# Substitutions in a nanobody directed at a DUF3303 protein

## The starting design

The starting design is a 116-residue nanobody (VHH), modelled against a bacterial DUF3303 domain-containing protein.

Target: MDKETQMLTIFFRHDQSKSLDEIQAHLRANGFWRDFPPEGMEIVSWVVMMGIGHVVTLRLPQSRLRELNMIVEKKAWKAFTTEFYPTYDFLPHYQQFHAEAAARD

Starting nanobody: EVQLVESGGGLVQAGGSLRLSCAASGSTISNKWMGWYRQAPGKQRVVVASIFNEDLINYSNSVKGRFTISRDNAKNTVYLQMNSLKPEDTAVYYCWLLLSSGVEYWGQGTQVTVSS

Predicted starting complex, target first:
Amino acid sequence: MDKETQMLTIFFRHDQSKSLDEIQAHLRANGFWRDFPPEGMEIVSWVVMMGIGHVVTLRLPQSRLRELNMIVEKKAWKAFTTEFYPTYDFLPHYQQFHAEAAARD
Amino acid sequence: EVQLVESGGGLVQAGGSLRLSCAASGSTISNKWMGWYRQAPGKQRVVVASIFNEDLINYSNSVKGRFTISRDNAKNTVYLQMNSLKPEDTAVYYCWLLLSSGVEYWGQGTQVTVSS
């Protein structure tokens, strides 16, 4: 169970009714920067979509999905609206599809 | 409103089989995490199996090889086929749905009792 890891991408969309200062105040008060992601999860990537919010891809054991979700709820909600989706690395698949298309053409 | 209704629990002898069903209403189940958790008396609720789609299925080590999770999107229903049942599998089994927003829903549970 525990050794099967999964990539998961989380969108943290800026709450447009709040200023950046309000957002940062909420995150500091809730301990977001201390507690997210939970210990033992890998940050695969963390980028900002300017004007929209953060996009964070983690790798974690699937058994800890609910734990992660509870941290996101407790630490990030009210500052952000959030969505998350299972994720996989498509680059090797792209490279294969691209090579196959070139051979056919 | 989202509702999850489990069925298929009961009393069975060790080595037997049961199939649990969870019918969802108020939300489609495709491309959402669904699964089964169980809670034995005096224990915390723990994951048994989960499914996002046929390419992303997980089992706890204690049930791997004996239980199979599946779903029927047309019937909006998730299933747990439980084979080679052991007394240690005795628990209340709960259906679980997790939306991409992070909102969770739970069924009311169905009792599974495995006698030796």
């Amino acid at each position: 169970m525990d050794k099967e890891t999964q990539m998961l991408t989380i969108f943290f969309r800026h709450d447009q009714s709040k200023s950046l200062d309000e957002i940062q105040a909420h995150l500091r008060a809730n301990g977001f920067w201390r507690d997210f992601p939970p210990e033992g999860m890998e940050i695969v990537s963390w980028v900002v979509m300017m004007g929209i919010g953060h996009v964070v891809t983690l790798r974690l054991p699937q058994s800890r999905l609910r734990e992660l979700n509870m941290i996101v709820e407790k630490k990030a909600w009210k500052a952000f609206t959030t969505e998350f989706y299972p994720t996989y690395d498509f680059l090797p698949h792209y490279q294969q599809f691209h090579a196959e298309a070139a051979a056919r053409d | 409103e989202v509702q999850l209704v489990e069925s298929g629990g009961g009393l069975v002898q060790a080595g037997g089989s049961l199939r649990l069903s969870c019918a969802a209403s108020g939300s489609t189940i495709s491309n959402k995490w669904m699964g089964w958790y169980r809670q034995a008396p005096g224990k915390q609720r723990v994951v048994v199996a989960s499914i996002f789609n046929e390419d992303l299925i997980n089992y706890s080590n204690s049930v791997k090889g004996r239980f199979t999770i599946s779903r029927d999107n047309a019937k909006n229903t998730v299933y747990l086929q439980m084979n080679s049942l052991k007394p240690e599998d005795t628990a209340v089994y709960y259906c679980w749905l997790l939306l991409s927003s992070g909102v969770e829903y739970w069924g009311q549970g169905t009792q599974v009792t495995v006698s030796s």

Numbering runs sequentially along each chain and follows no antibody scheme. Every structure and outcome here is computed, and no binding has been measured.

The nanobody sits across a target helix (L65, R66, N69) and a strand (F84, Y85, P86). From CDR1, W33 rests on target Q62, L65 and P86, while CDR2 reaches Q62 and P86. CDR3 spans helix and strand, forming backbone hydrogen bonds through S100 and G102. The nanobody's Y37, W96, E104 and W106 surround target R66, and its framework meets the target's N-terminus, where K64 pairs with target E4.

Each candidate is compared with the baseline, the best design so far, initially this one. Substituted positions always belong to the nanobody.

## F52V + S101D

F52 in CDR2 lies against target P86, and S101 in CDR3 grazes target W77 and T82. With valine and aspartate in their places, the modelled interaction gets much weaker, and no reliable pose emerges. Aromatic rings stack well on proline, so losing the ring may matter, as may the added charge.

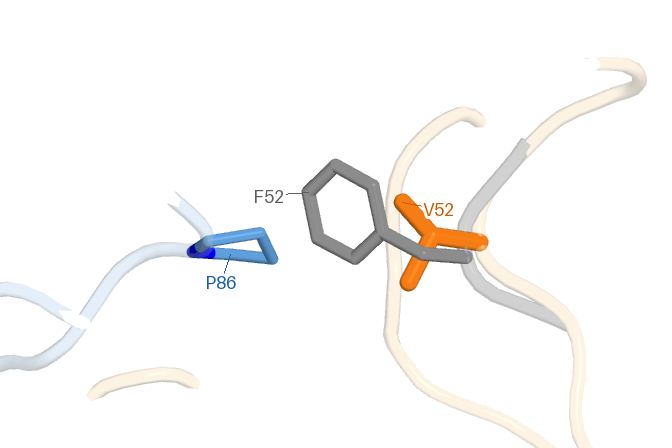
F52V beside target P86, overlaid on the baseline pose, with the old side chain gray, the new one orange and target residues blue. Dashes in these pictures mark polar contacts in a single prediction; some don't hold up in repeat predictions, and the text doesn't count them.

## L99A + E104D

In CDR3, L99 only brushes target F84, whereas E104 forms a salt bridge with target R66. The candidate scores far below the baseline, and its placement is uncertain. Aspartate keeps the charge but may be too short for the bridge; alanine could also deprive the loop of support.

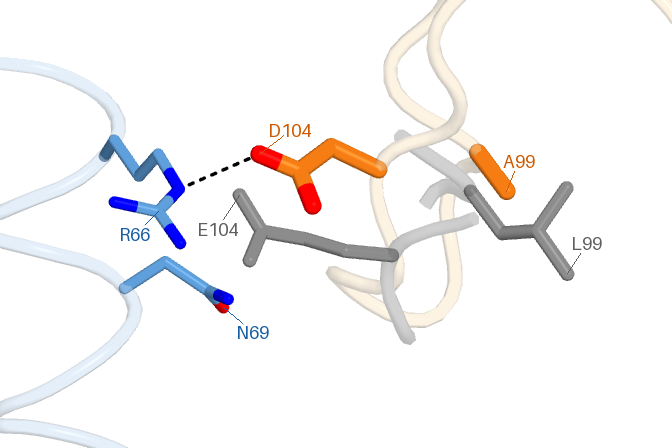
E104D and L99A with target R66 and N69.

## S101R + G102E

S101 lightly touches target W77 and T82, and the backbone of G102 hydrogen-bonds to target N69. Making both charged greatly weakens the modelled interaction, leaving no dependable pose. Glycine allows backbone angles and close approaches that other residues disfavor, which this loop may need.

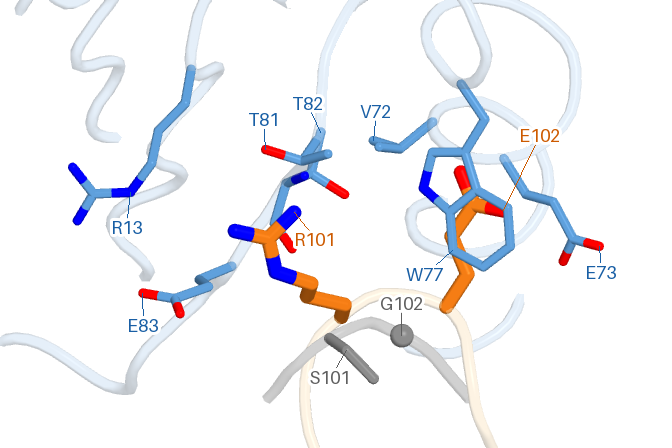
G102E and S101R overlaid on the baseline pose, near target E73, W77, T82 and E83.

## L98Y + E104D

L98 in CDR3 sits against target L65 and F84, and E104 pairs with target R66. This combination falls far below the baseline and cannot be placed with confidence. Tyrosine may crowd the hydrophobic patch, although E104D has already appeared in a poor candidate and could be responsible.

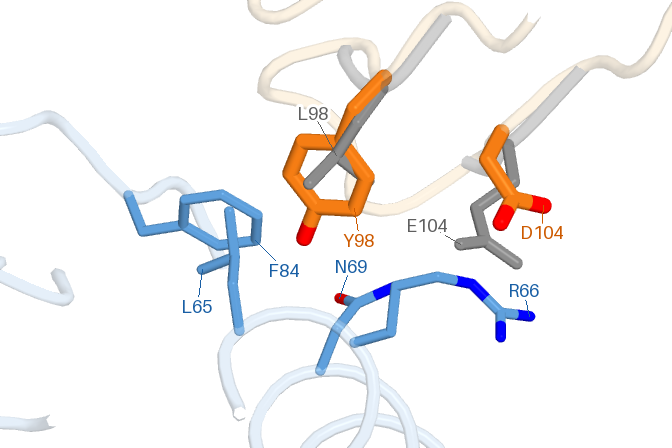
L98Y and E104D overlaid on the baseline pose, with target L65, R66, N69 and F84.

## N58G + L98A

Both substitutions trim side chains: N58 in CDR2 contacts target Q62, and L98 contacts target L65 and F84. The modelled interaction becomes far weaker, with no settled pose. Packing is presumably lost at one or both sites.

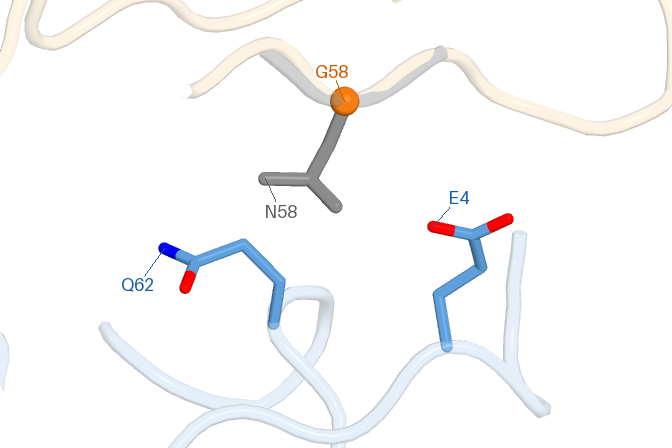
N58G overlaid on the baseline pose, near target E4 and Q62.

## N58S + S100Y

N58 touches target Q62, while S100 in CDR3 rests on target Y85 and shares a backbone hydrogen bond with target F84. The pair scores well below the baseline, and the docking is unreliable. A bulky ring could keep the backbones apart, or serine at 58 may be too short.

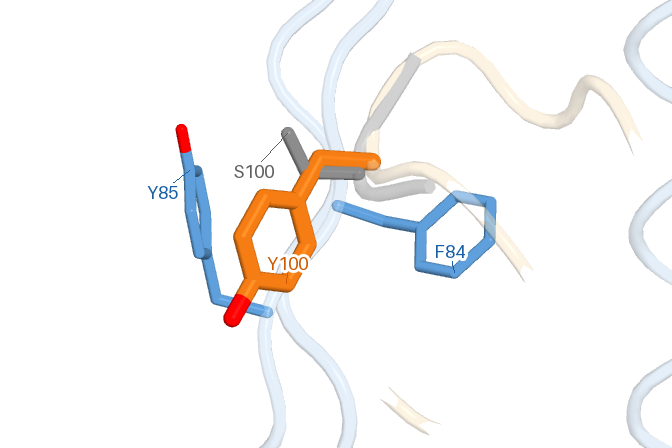
S100Y overlaid on the baseline pose, beside target F84 and Y85.

## N58T + W96D

N58, next to target Q62, becomes threonine, and W96, a CDR3 residue lying against target R66, becomes aspartate. The modelled interaction weakens sharply and has no trustworthy geometry. Although aspartate complements arginine's charge, it cannot supply tryptophan's broad face, a plausible cost that is not separable from N58T.

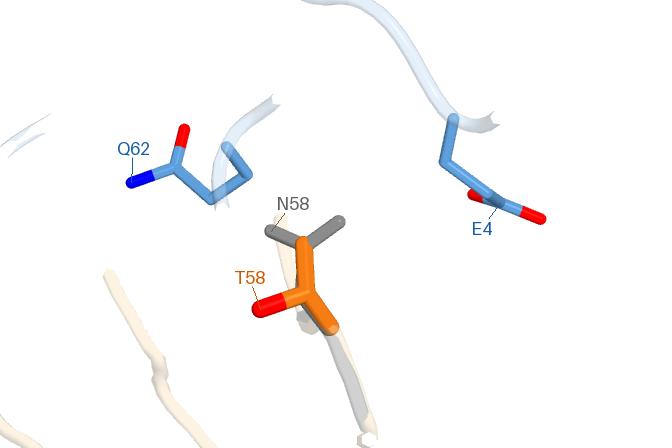
N58T overlaid on the baseline pose, with target E4 and Q62.

## L56M + Y59R

In CDR2, L56 leans on target P86 and Y59 skims target M1. The candidate scores below the baseline. M56 keeps P86 and also reaches target Q6, while R59 makes no lasting contact. These contacts do not clearly explain the decline.

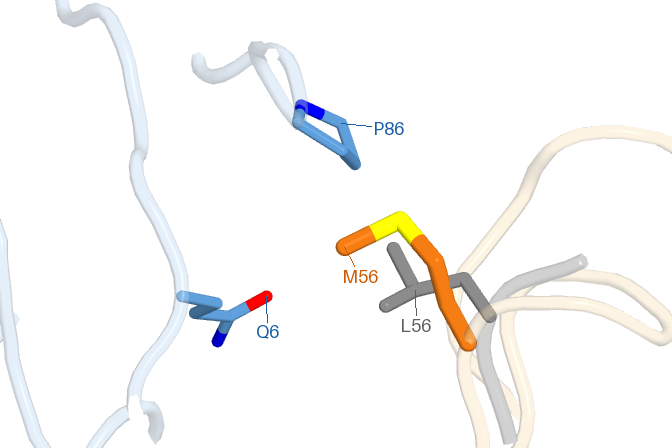
L56M with target Q6 and P86.

## Y59L + L98Q

Y59 has only marginal contact with target M1, whereas L98 meets target L65 and F84. Here the modelled interaction is much weaker, and the pose is in doubt. A polar amide probably suits those hydrophobic neighbors poorly, though Y59L may contribute.

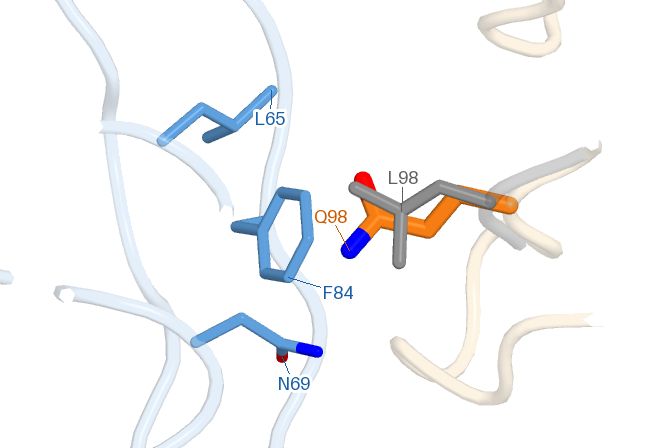
L98Q overlaid on the baseline pose, among target L65, N69 and F84.

## F52M + S100M

Methionine replaces both F52, against target P86, and S100, alongside target F84 and Y85. The result lies far below the baseline, without a credible pose. Either earlier explanation could apply: a missing ring at 52 or too much bulk at 100.

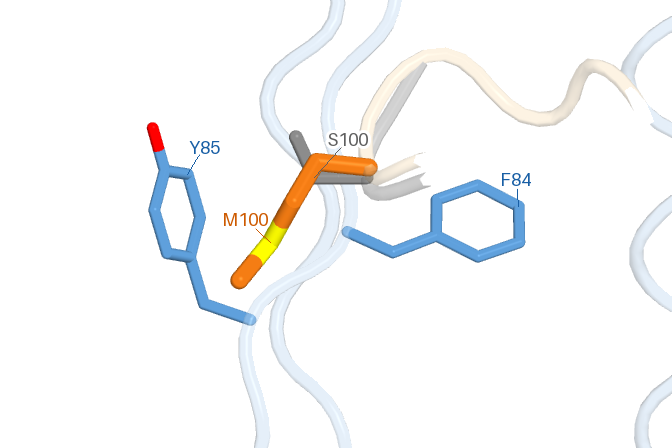
S100M next to target F84 and Y85.

## S50D + G102E

S50 in CDR2 just reaches target Q62, and G102 bonds through its backbone to target N69. With both acidic, the modelled interaction gets far weaker and the position is unresolved. G102E again accompanies a large drop, though burying a charge at 50 could also be costly.

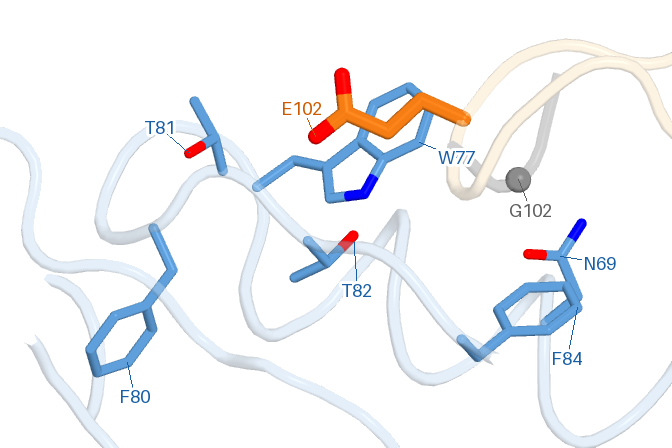
G102E overlaid on the baseline pose, near target N69, W77, T82 and F84.

## S50L + L56F

Larger hydrophobic residues replace S50, at the fringe of target Q62, and L56, on target P86. The candidate scores about level with the baseline and is not carried forward. L50 now rests against Q62, and F56 keeps P86. Both seem to fit without a net benefit.

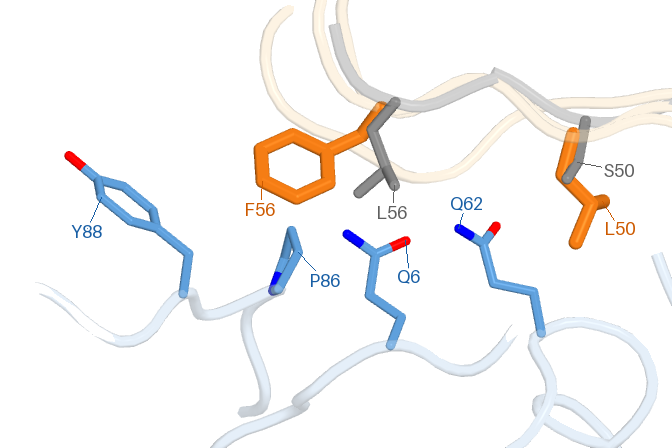
L56F and S50L with target Q6, Q62, P86 and Y88.

## L98I + G102W

L98, against target L65 and F84, becomes its isomer, and G102, bonded to target N69, becomes tryptophan. A steep fall in the modelled interaction follows, and no firm pose is found. Tryptophan may not fit where glycine did, so isoleucine cannot be judged alone.

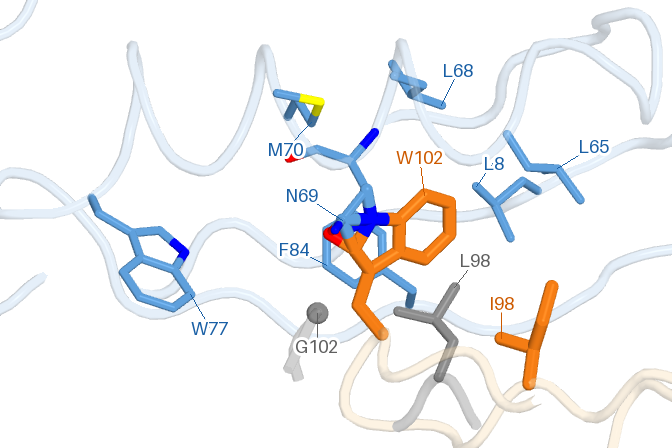
G102W and L98I overlaid near nothing but the drawn target residues, chiefly L65, N69, W77 and F84.

## L56I + G102K

L56 contacts target P86, and G102 provides the backbone bond to target N69. This candidate scores far below the baseline, with an uncertain binding mode. Acidic, aromatic and basic replacements at 102 have now fared alike, suggesting a problem of space or backbone shape more than charge.

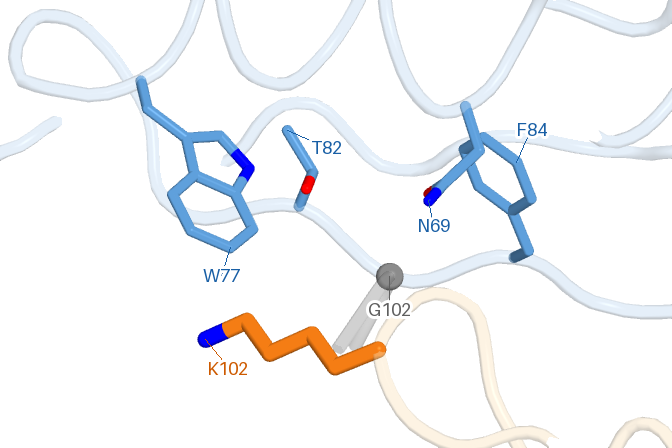
G102K with target N69, W77, T82 and F84.

## W33H + S101H

W33 spans target Q62, L65 and P86, while S101 sits at the edge of target W77 and T82. Two histidines make the modelled interaction much weaker, and no convincing pose remains. The smaller, more polar ring probably covers less than tryptophan does, although S101H may share the cost.

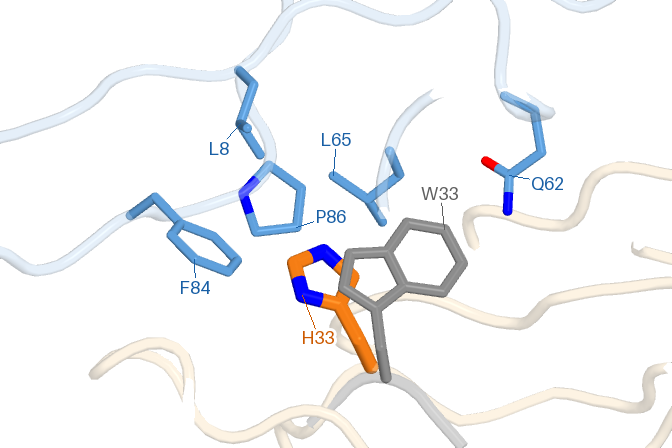
W33H among target L8, Q62, L65, F84 and P86.

## S50T + N58Y

Both positions face target Q62, S50 glancingly and N58 more fully. The modelled interaction gets stronger, and this candidate becomes the baseline. Y58 lies against target Q62 and S63, while T50 has no persistent target contact. The ring may cover this loop better than the small residues tried at 58, though threonine could help indirectly.

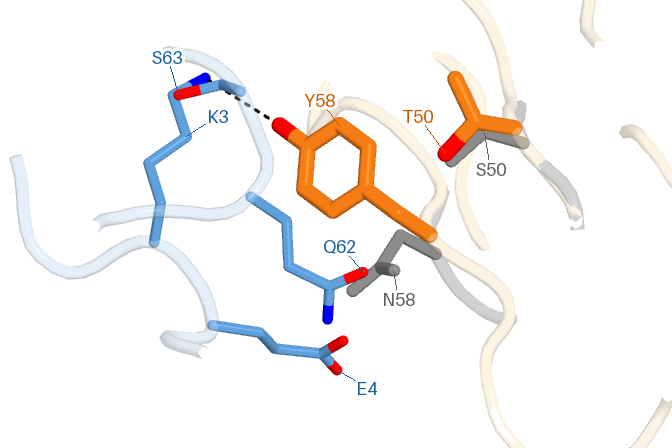
N58Y and S50T with target K3, E4, Q62 and S63.

## L56V + Y59L

In the new baseline, L56 rests on target P86 and Y59 has no stable target contact. The candidate scores above that baseline and replaces it. V56 touches target Q6 and P86, L59 makes no regular contact, and the backbone of nanobody I57 gains a hydrogen bond to target Q62. Methionine also reached Q6 in a weaker candidate, so a subtle resettling of CDR2 seems the likelier explanation. Y59L's earlier poor showing may reflect its partner, L98Q.

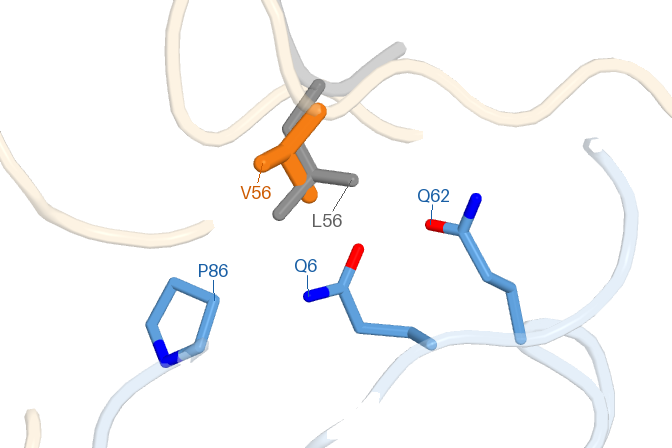
L56V with target Q6, Q62 and P86.

## The resulting design

The best design carries S50T + L56V + N58Y + Y59L, all in CDR2. Its modelled interaction is much stronger than the starting design's, and its interface is predicted with confidence.

Final nanobody: EVQLVESGGGLVQAGGSLRLSCAASGSTISNKWMGWYRQAPGKQRVVVATIFNEDVIYLSNSVKGRFTISRDNAKNTVYLQMNSLKPEDTAVYYCWLLLSSGVEYWGQGTQVTVSS

W33, though unchanged, now contacts target L8, L65, F84, Y85 and P86, and the principal CDR3 contacts persist.

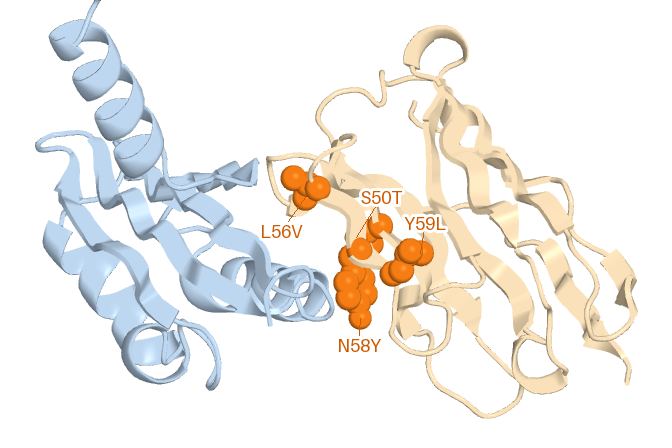
The final complex, with the target pale blue, the nanobody pale orange and side chains that differ from the start as orange spheres.

## What the predictions favor

Because substitutions came in pairs, preferences at single positions remain inferences. The target's patch of L65, F84 and P86 appears to want hydrophobic cover, supplied by nanobody W33, F52 and L98. Target R66 is met by aromatic residues at 37, 96 and 106 and by glutamate at 104. Small residues, S100 and G102, seem to preserve the backbone bonds to target F84 and N69.

The room for improvement lies in CDR2, where the predictions favor tyrosine at 58 against target Q62 and S63 and valine at 56 against target Q6 and P86, together with T50 and L59. They argue against shrinking W33 or F52, replacing L98, shortening E104, introducing charge at 50 or 96, and adding bulk or charge at 100 to 102, since every candidate that altered CDR3 scores far below its baseline.